Substitutions in a nanobody against a bacterial putative esterase

A phenylalanine on a strand near the N terminus was the most distinctive residue of this site on a bacterial putative esterase. Beside it lay a partly hydrophobic helix, followed by an acidic loop. All structures and binding outcomes here were computed, not measured.

Target sequence: MGHIGIEFIEKGSDFLRATLPVDQRTVQPMGILHGGASVVLAETLGSVASHLAIDDTHYAVGLEINANHIKSAREGLVTGMVTTVHLGKRTHVWDISIRNGKNQLICVSRLTMAILVVS

Starting nanobody: DVQLVESGGGLVQPGGSLRLSCAASGFIARIAAMGWFRQAPGKEREFIGAILSFGGITYYEVSEKGRFTISRDNSKNTLYLQMNSLRPEDTAVYYCAASYRVNLGTDYPYWGQGTLVTVSS

This is the structural model for those sequences.
């Protein structure tokens, strides 16, 4: 999570967008955006989205994430967008799509967050 | 509760730079978001951007992206606003705000007193 360069760029009533740079911090040895970096972006988007939706008596933790990696990316920025699938009392489900600068799909992901009570 | 004290405001020439600081004290362990706002004379308070405790991730209003940088020094519990390429329209009182909830620019419950920035030749 740290500082691999994720930055939120846009928020709306039912979505959130963030960017991730494709550079030495995020590429695998062959110079292609690491699939794991895409998953970090997806989980970050969903985790923040869940925390925006709950109050401070609860917190959200990742329960399950899946990802399908479609096209590769070698440079520039990729943009992730999170939208709501389900906002339950005990679970949130998020859809994330990640696209390159040509708006081509890099990754599609679904994230389930567990909603827990702060002890 | 949280106490916030801004500093670093002053007079600066157009094109110049200035770094504002916001020292946080009190019950700060559970702060989830800190943000910068400004209010020019006769205008509504304007959100600049925020930083989340979650990963130190930042969000900026589109109009301010590229000129302003928000950062935080956790060892000093201090939030910074680095302002570059300042213009006369940046003249305003700048406020630091904090929330125990993740917050990207809506109602923050805790505020500093503000620090005045004047951009004028």
């Amino acid at each position: 999570m740290g500082h691999i360069g994720i930055e939120f760029i846009e928020k709306g009533s039912d979505f959130l967008r963030a960017t991730l740079p494709v550079d030495q911090r995020t590429v695998q040895p062959m110079g292609i955006l690491h699939g794991g970096a895409s998953v970090v972006l997806a989980e970050t988007l969903g985790s923040v989205a869940s925390h925006l939706a709950i109050d401070d008596t609860h917190y959200a933790v990742g329960l399950e994430i899946n990802a399908n990696h479609i096209k590769s990316a070698r440079e520039g920025l990729v943009t992730g967008m999170v939208t709501t699938v389900h906002l339950g009392k005990r679970t949130h489900v998020w859809d994330i799509s990640i696209r390159n600068g040509k708006n081509q799909l890099i990754c599609v992901s679904r994230l389930t967050m567990a909603i827990l009570v702060v002890s | 509760d949280v106490q916030l004290v801004e500093s670093g405001g002053g007079l600066v020439q157009p094109g110049g730079s200035l770094r504002l600081s916001c020292a946080a004290s009190g019950f700060i362990a559970r702060i989830a978001a800190m943000g910068w706002f400004r209010q020019a004379p006769g205008k509504e308070r304007e959100f600049i951007g925020a930083i989340l405790s979650f990963g130190g991730i930042t969000y900026y209003e589109v109009s301010e992206k590229g000129r302003f940088t928000i950062s935080r020094d956790n060892s000093k519990n201090t939030l910074y606003l680095q302002m570059n390429s300042l213009r006369p329209e940046d003249t305003a009182v700048y406020y630091c705000a904090a929330s125990y909830r993740v917050n990207l620019g809506t109602d923050y419950p805790y505020w500093g007193q503000g620090t005045l920035v004047t951009v004028s030749s």

Numbering is sequential along each chain and follows no antibody scheme. In the starting model, the binder's CDR2 lay along the strand carrying target Phe8 and reached the helix at Val48, while CDR3 met the end of that helix, the loop beyond it and target Lys11. Each variant was made from, and compared with, the current lead, meaning the best design up to that point.

1. Thr58Tyr changed a binder CDR2 residue whose backbone hydrogen-bonded to the backbone of target Phe8. The substitution was predicted to be highly unfavorable for binding. The variant could not be placed reliably on the target, so there were no new contacts to interpret. A backbone bond still depends on the side chain fitting, and the much larger ring may have kept the two strands from pairing.

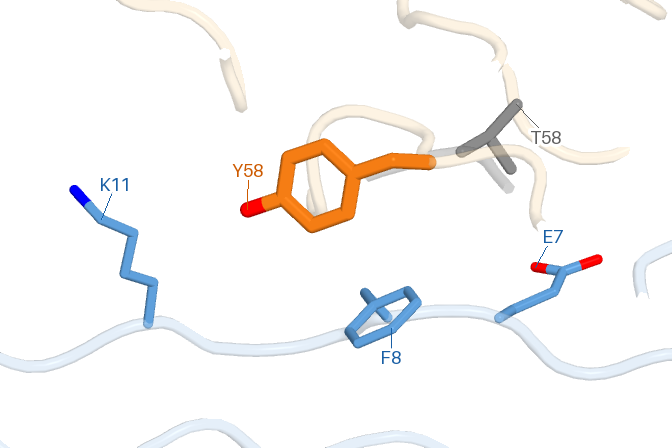
Thr58Tyr near target Glu7, Phe8 and Lys11, with the old side chain gray, the new one orange and target residues blue. Each close-up shows one of several predicted models, with close polar atoms joined by dashes; only those that persist from model to model count as bonds in the text.

2. Ile57Ala shortened the neighboring CDR2 side chain, which rested against target Ile6 and Phe8. Swapping it in left the nanobody a stronger predicted binder, and this variant became the current lead. Alanine kept both contacts, and binder Thr58 gained a backbone hydrogen bond with target Ile6. Binder Phe54 also reached target His51 and the backbone of binder Leu104 bonded to target Lys11, although binder Tyr59 lost target Ile9 and Glu10. Less bulk probably let CDR2 settle closer to the strand.

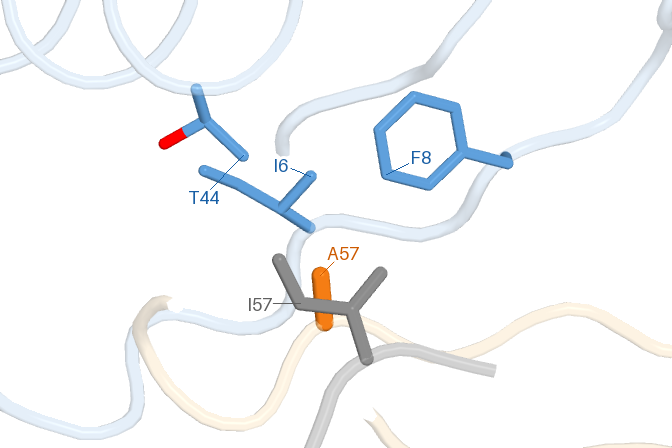
Ile57Ala beside target Ile6, Phe8 and Thr44.

3. Leu52Gly and Phe54Tyr came together in CDR2, where binder Leu52 had touched target Phe8 and Val48, and binder Phe54 had covered target Ser47, Val48 and His51. The variant showed a large loss of predicted affinity. No trustworthy pose emerged. Glycine may have left a cavity between strand and helix, or the tyrosine hydroxyl may have been hard to bury, but the two effects could not be separated.

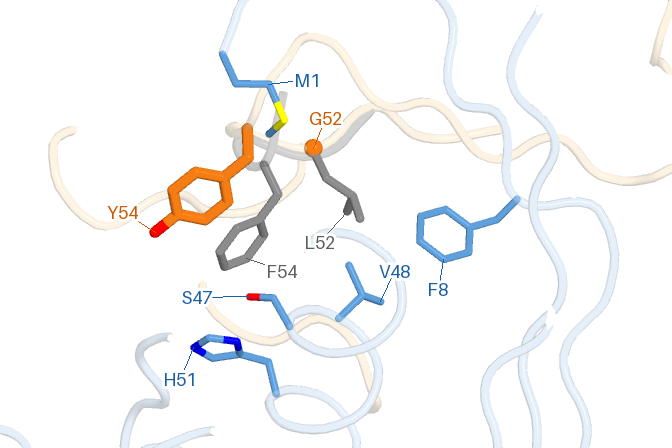
Leu52Gly and Phe54Tyr laid onto the earlier pose, with target Met1, Phe8, Ser47, Val48 and His51.

4. Gly105Thr added a side chain at a CDR3 position that only grazed target Lys11. Its computed effect on binding was unfavorable. Threonine found no lasting contact, and target Lys11 lost both its packing with binder Tyr59 and its hydrogen bond to the backbone of binder Leu104. Glycine allows backbone angles that threonine resists, so the loop may have been pushed out of shape.

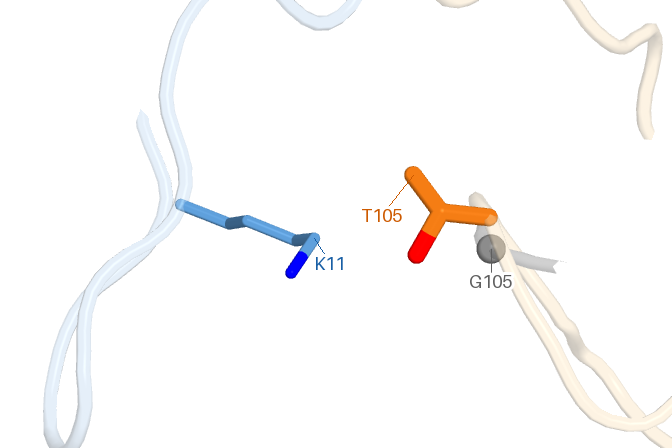
Gly105Thr beside target Lys11.

5. Ala57Val was paired with Arg101Val. Binder Ala57 had sat against target Ile6 and Phe8, while Arg101 in CDR3 had bonded to the backbone of target Ile54 and lain against Asp55 and Asp56. Relative to the current lead, the pair made the modelled interaction much weaker. Val101 kept only target Asp56, while Val57 retained its partners. Binder Thr58 lost its bond with target Ile6, binder Phe54 lost target His51, and binder Tyr59 regained target Ile9 and Glu10. CDR2 thus resembled its starting arrangement, though removing a positive charge beside the acidic loop could also have contributed.

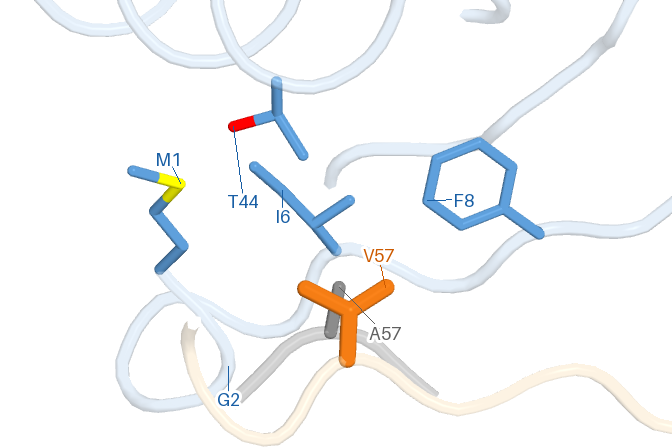
Ala57Val with target Met1, Gly2, Ile6, Phe8 and Thr44.

6. Tyr59Glu replaced a CDR2 ring that leaned on target Phe8 and Lys11. In the prediction, this variant performed far worse than the current lead. Its position on the target was uncertain. Glutamate might seem a natural partner for lysine, but an exposed salt bridge is often worth little and probably could not repay the loss of aromatic packing.

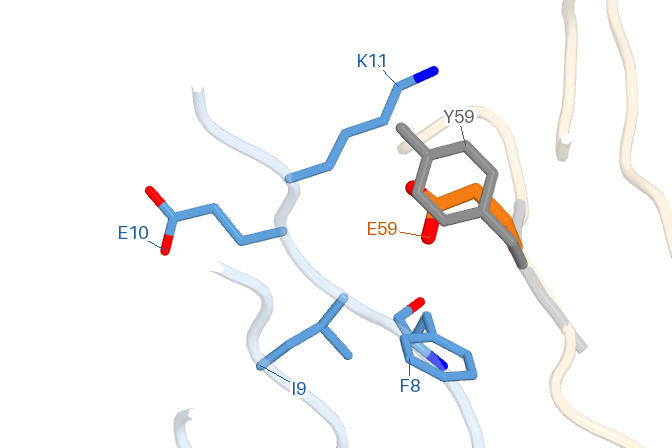
Tyr59Glu laid onto the earlier pose, with target Phe8, Ile9, Glu10 and Lys11.

7. Leu104Tyr enlarged a CDR3 residue that lay against target Lys11 and bonded to it through its backbone. The substitution was computed to be strongly unfavorable for binding. The model gave no dependable pose. The space between the target's strand and helix may have suited leucine but not a longer, rigid ring with a polar tip.

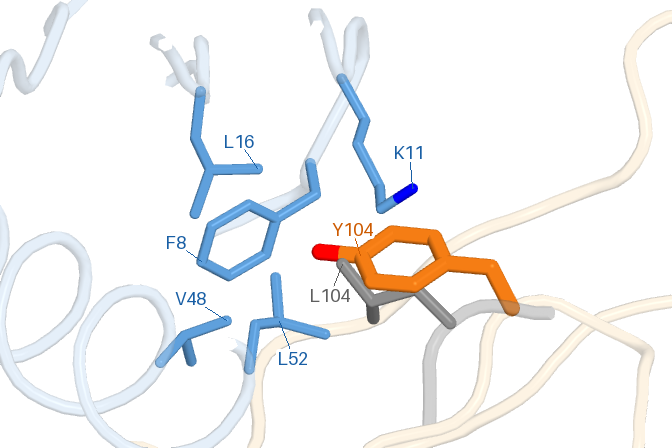
Leu104Tyr among target Phe8, Lys11, Leu16, Val48 and Leu52.

8. Arg101Lys altered the binder residue that bonded to the backbone of target Ile54 and touched Asp55 and Asp56. The swap left the nanobody about as good a predicted binder, and the current lead kept arginine. Lysine only brushed target His51, Ile54 and Asp55. That suggested the hydrogen bond was dispensable, perhaps because a positive charge near the acidic loop was enough.

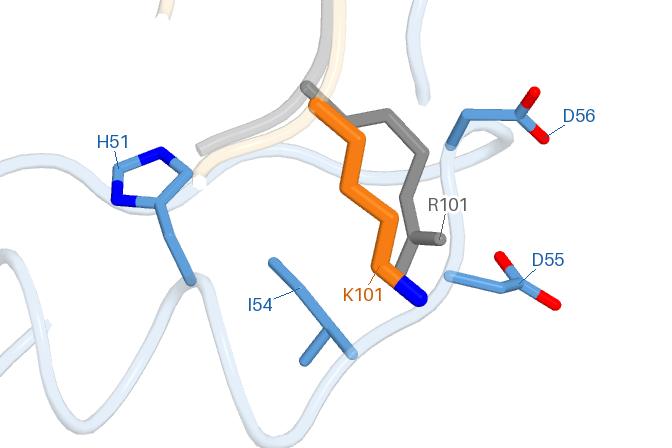
Arg101Lys with target His51, Ile54, Asp55 and Asp56.

9. Thr58Leu was combined with Tyr59Glu. Binder Thr58 had paired backbones with target Ile6 and Phe8, and binder Tyr59 had contacted target Phe8 and Lys11. The result was a large loss of predicted affinity, with no credible pose. Since Tyr59Glu had been very damaging alone, this variant said little about leucine at position 58.

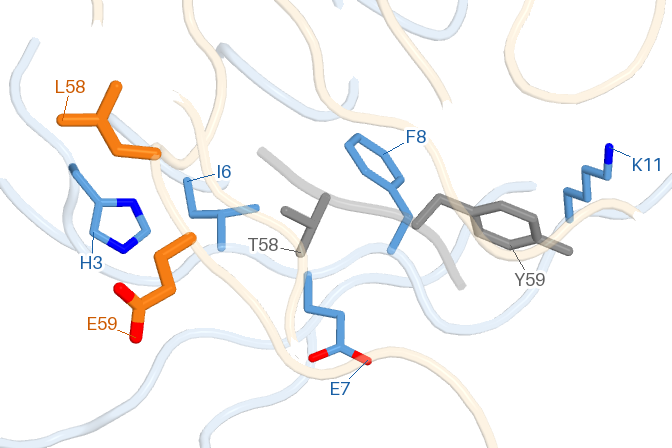
Thr58Leu and Tyr59Glu laid onto the earlier pose, with target His3, Ile6, Glu7, Phe8 and Lys11.

10. Gly56Val in CDR2 came with Val102Ile in CDR3. The glycine had lightly touched target His3 and Ile6, and the valine had rested on target His51 and Leu52. Their predicted effect on binding was markedly unfavorable. Val56 merely skimmed target Gly2, Ile6 and Thr44, Ile102 kept His51 but lost Leu52, and binder Phe54 also slipped off target His51. Either larger side chain could have disturbed the fit along the helix.

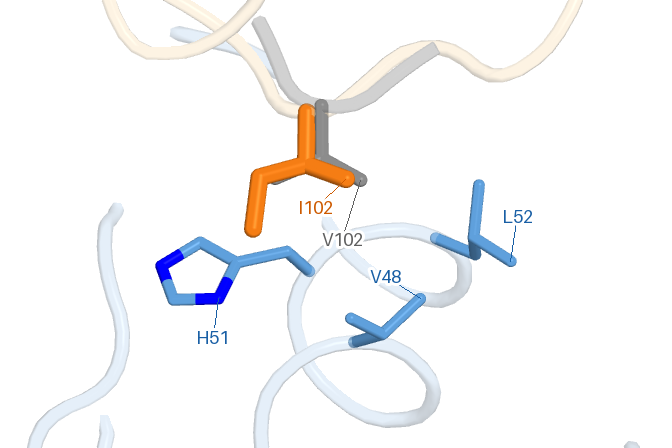
Val102Ile beside target Val48, His51 and Leu52.

11. Phe54Ile replaced the binder ring lying over target Ser47, Val48 and His51. Relative to the current lead, it made the predicted interaction stronger, and it was carried forward. Isoleucine held those contacts and added target Thr44. A compact, branched side chain probably nested between the turns of the helix better than a flat ring did.

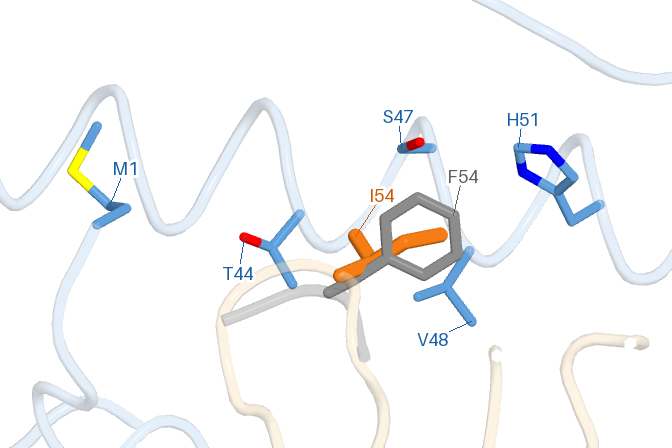
Phe54Ile with target Met1, Thr44, Ser47, Val48 and His51.

12. Ala57Thr changed the small binder residue facing target Ile6 and Phe8. This variant was predicted to perform far worse than the current lead. Threonine still touched both, but binder Thr58 lost its backbone bond with target Ile6, and binder Ile54 lost target Thr44. Isoleucine, valine and threonine all branch at the beta carbon, and that bond was missing with each of them at position 57. Branching here probably propped the strands apart.

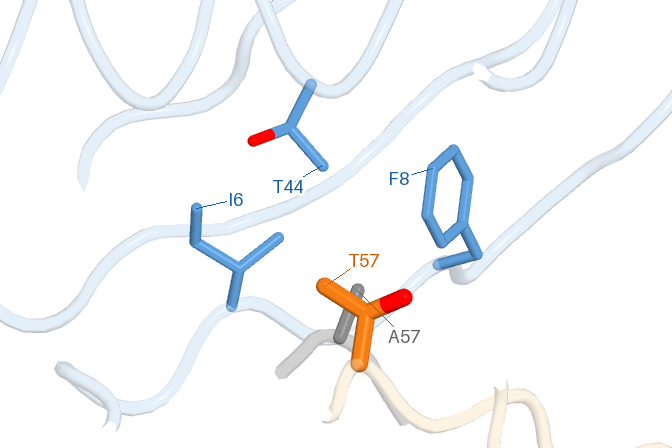
Ala57Thr beside target Ile6, Phe8 and Thr44.

13. Tyr100Leu affected a CDR3 residue with no consistent target contact. The substitution was essentially neutral for predicted binding and was not kept. Leucine stayed clear of the target too, suggesting that the aromatic ring was not needed here.

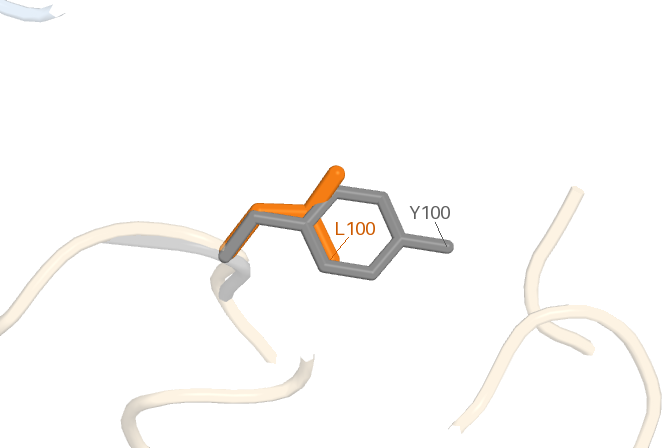
Tyr100Leu, with no target residue near enough to draw.

14. Ala29Phe put a large ring at a CDR1 position that did not engage the target. Swapping it in left the nanobody a much weaker predicted binder. Phenylalanine made no stable contact either, so the contacts did not explain the result. The ring may have disrupted packing within the nanobody's own loops.

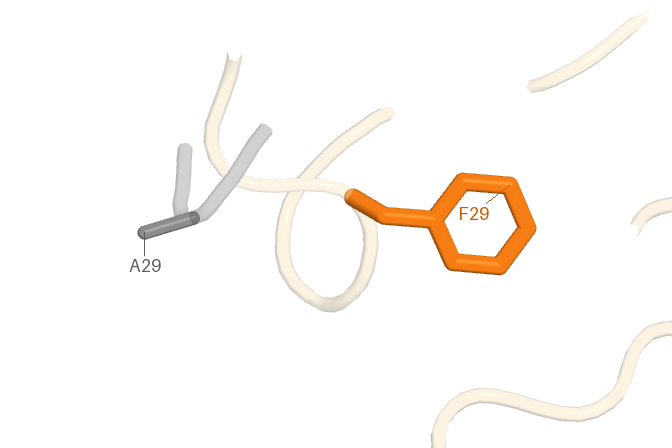
Ala29Phe, with the old binder laid onto the new pose and no target residue near enough to draw.

15. Arg30Ser in CDR1 accompanied Gly56Tyr in CDR2. The arginine had no regular partner on the target, while the glycine's backbone hydrogen-bonded to target His3 in the current lead. The variant gained predicted affinity, and both substitutions were carried forward. Tyr56 packed against target His3 in place of that bond, and Ser30 remained out of contact. The new ring contact was a plausible cause, but neither substitution was tested alone.

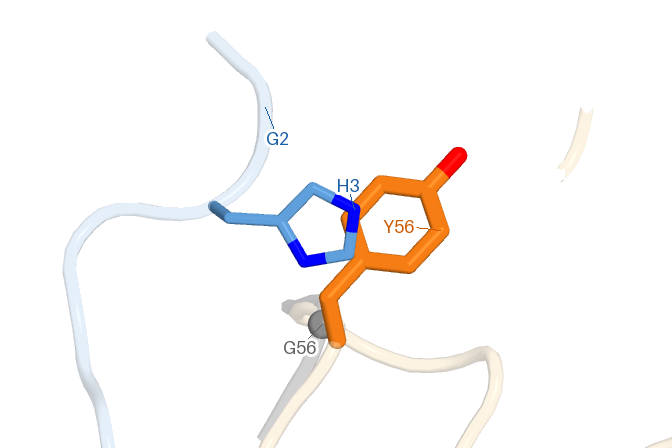
Gly56Tyr beside target Gly2 and His3.

16. Ile28Thr made a CDR1 residue without persistent target contacts smaller and more polar. Its computed effect on binding was favorable, and it was kept. Threonine did not engage the target, but binder Leu104 gained packing with target Leu16 and Val48 while giving up its backbone bond to Lys11. An indirect adjustment of CDR3 was possible, although the contacts did not show how position 28 would cause it.

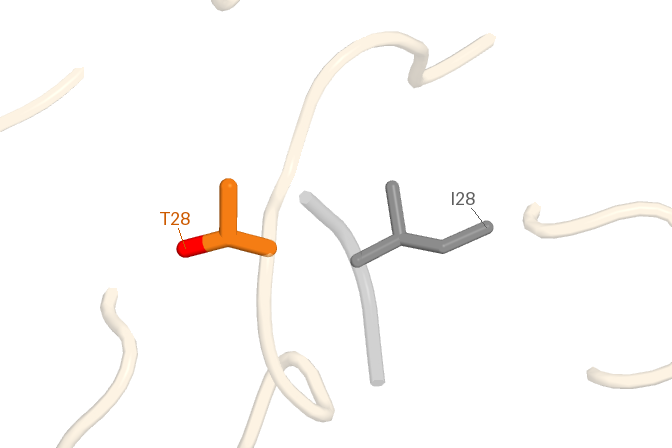
Ile28Thr, with the old binder laid onto the new pose and no target residue near enough to draw.

That last variant was the best overall, carrying Ile28Thr, Arg30Ser, Phe54Ile, Gly56Tyr and Ile57Ala. It was predicted to bind far better than the start, and its interface was modelled with confidence.

Final nanobody: DVQLVESGGGLVQPGGSLRLSCAASGFTASIAAMGWFRQAPGKEREFIGAILSIGYATYYEVSEKGRFTISRDNSKNTLYLQMNSLRPEDTAVYYCAASYRVNLGTDYPYWGQGTLVTVSS

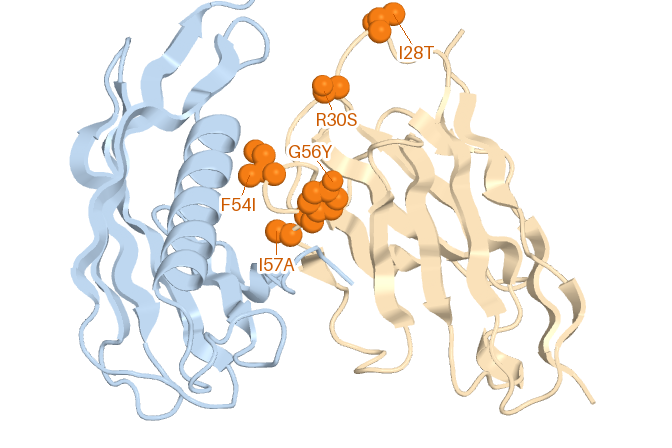
The whole final complex, with the target pale blue, the binder pale orange and the side chains that differ from the start as orange spheres.

Along the target's strand, the predictions favored a closely fitting CDR2. Binder Thr58 paired backbones with target Ile6 and Phe8, apparently helped by a small, unbranched alanine at 57. Binder Leu52 and aromatic Tyr59 surrounded target Phe8, and framework Tyr60 met target Glu7. Binder Tyr56 covered target Gly2 and His3, though its benefit was seen only together with Ser30.

On the helix, they favored medium-sized aliphatic side chains: binder Ile54 across target Thr44, Ser47, Val48 and His51, binder Val102 on target His51 and Leu52, and binder Leu104 bridging helix and strand. Beside the acidic loop, arginine and lysine served about equally at binder position 101. Away from the interface, threonine was preferred to isoleucine at 28.

The predictions argued against beta branching at binder position 57, tyrosine at 58 or 104, glutamate at 59, threonine in place of Gly105 and phenylalanine at 29. Where the binder already packed against this target, a closer fit generally seemed to count for more than added bulk.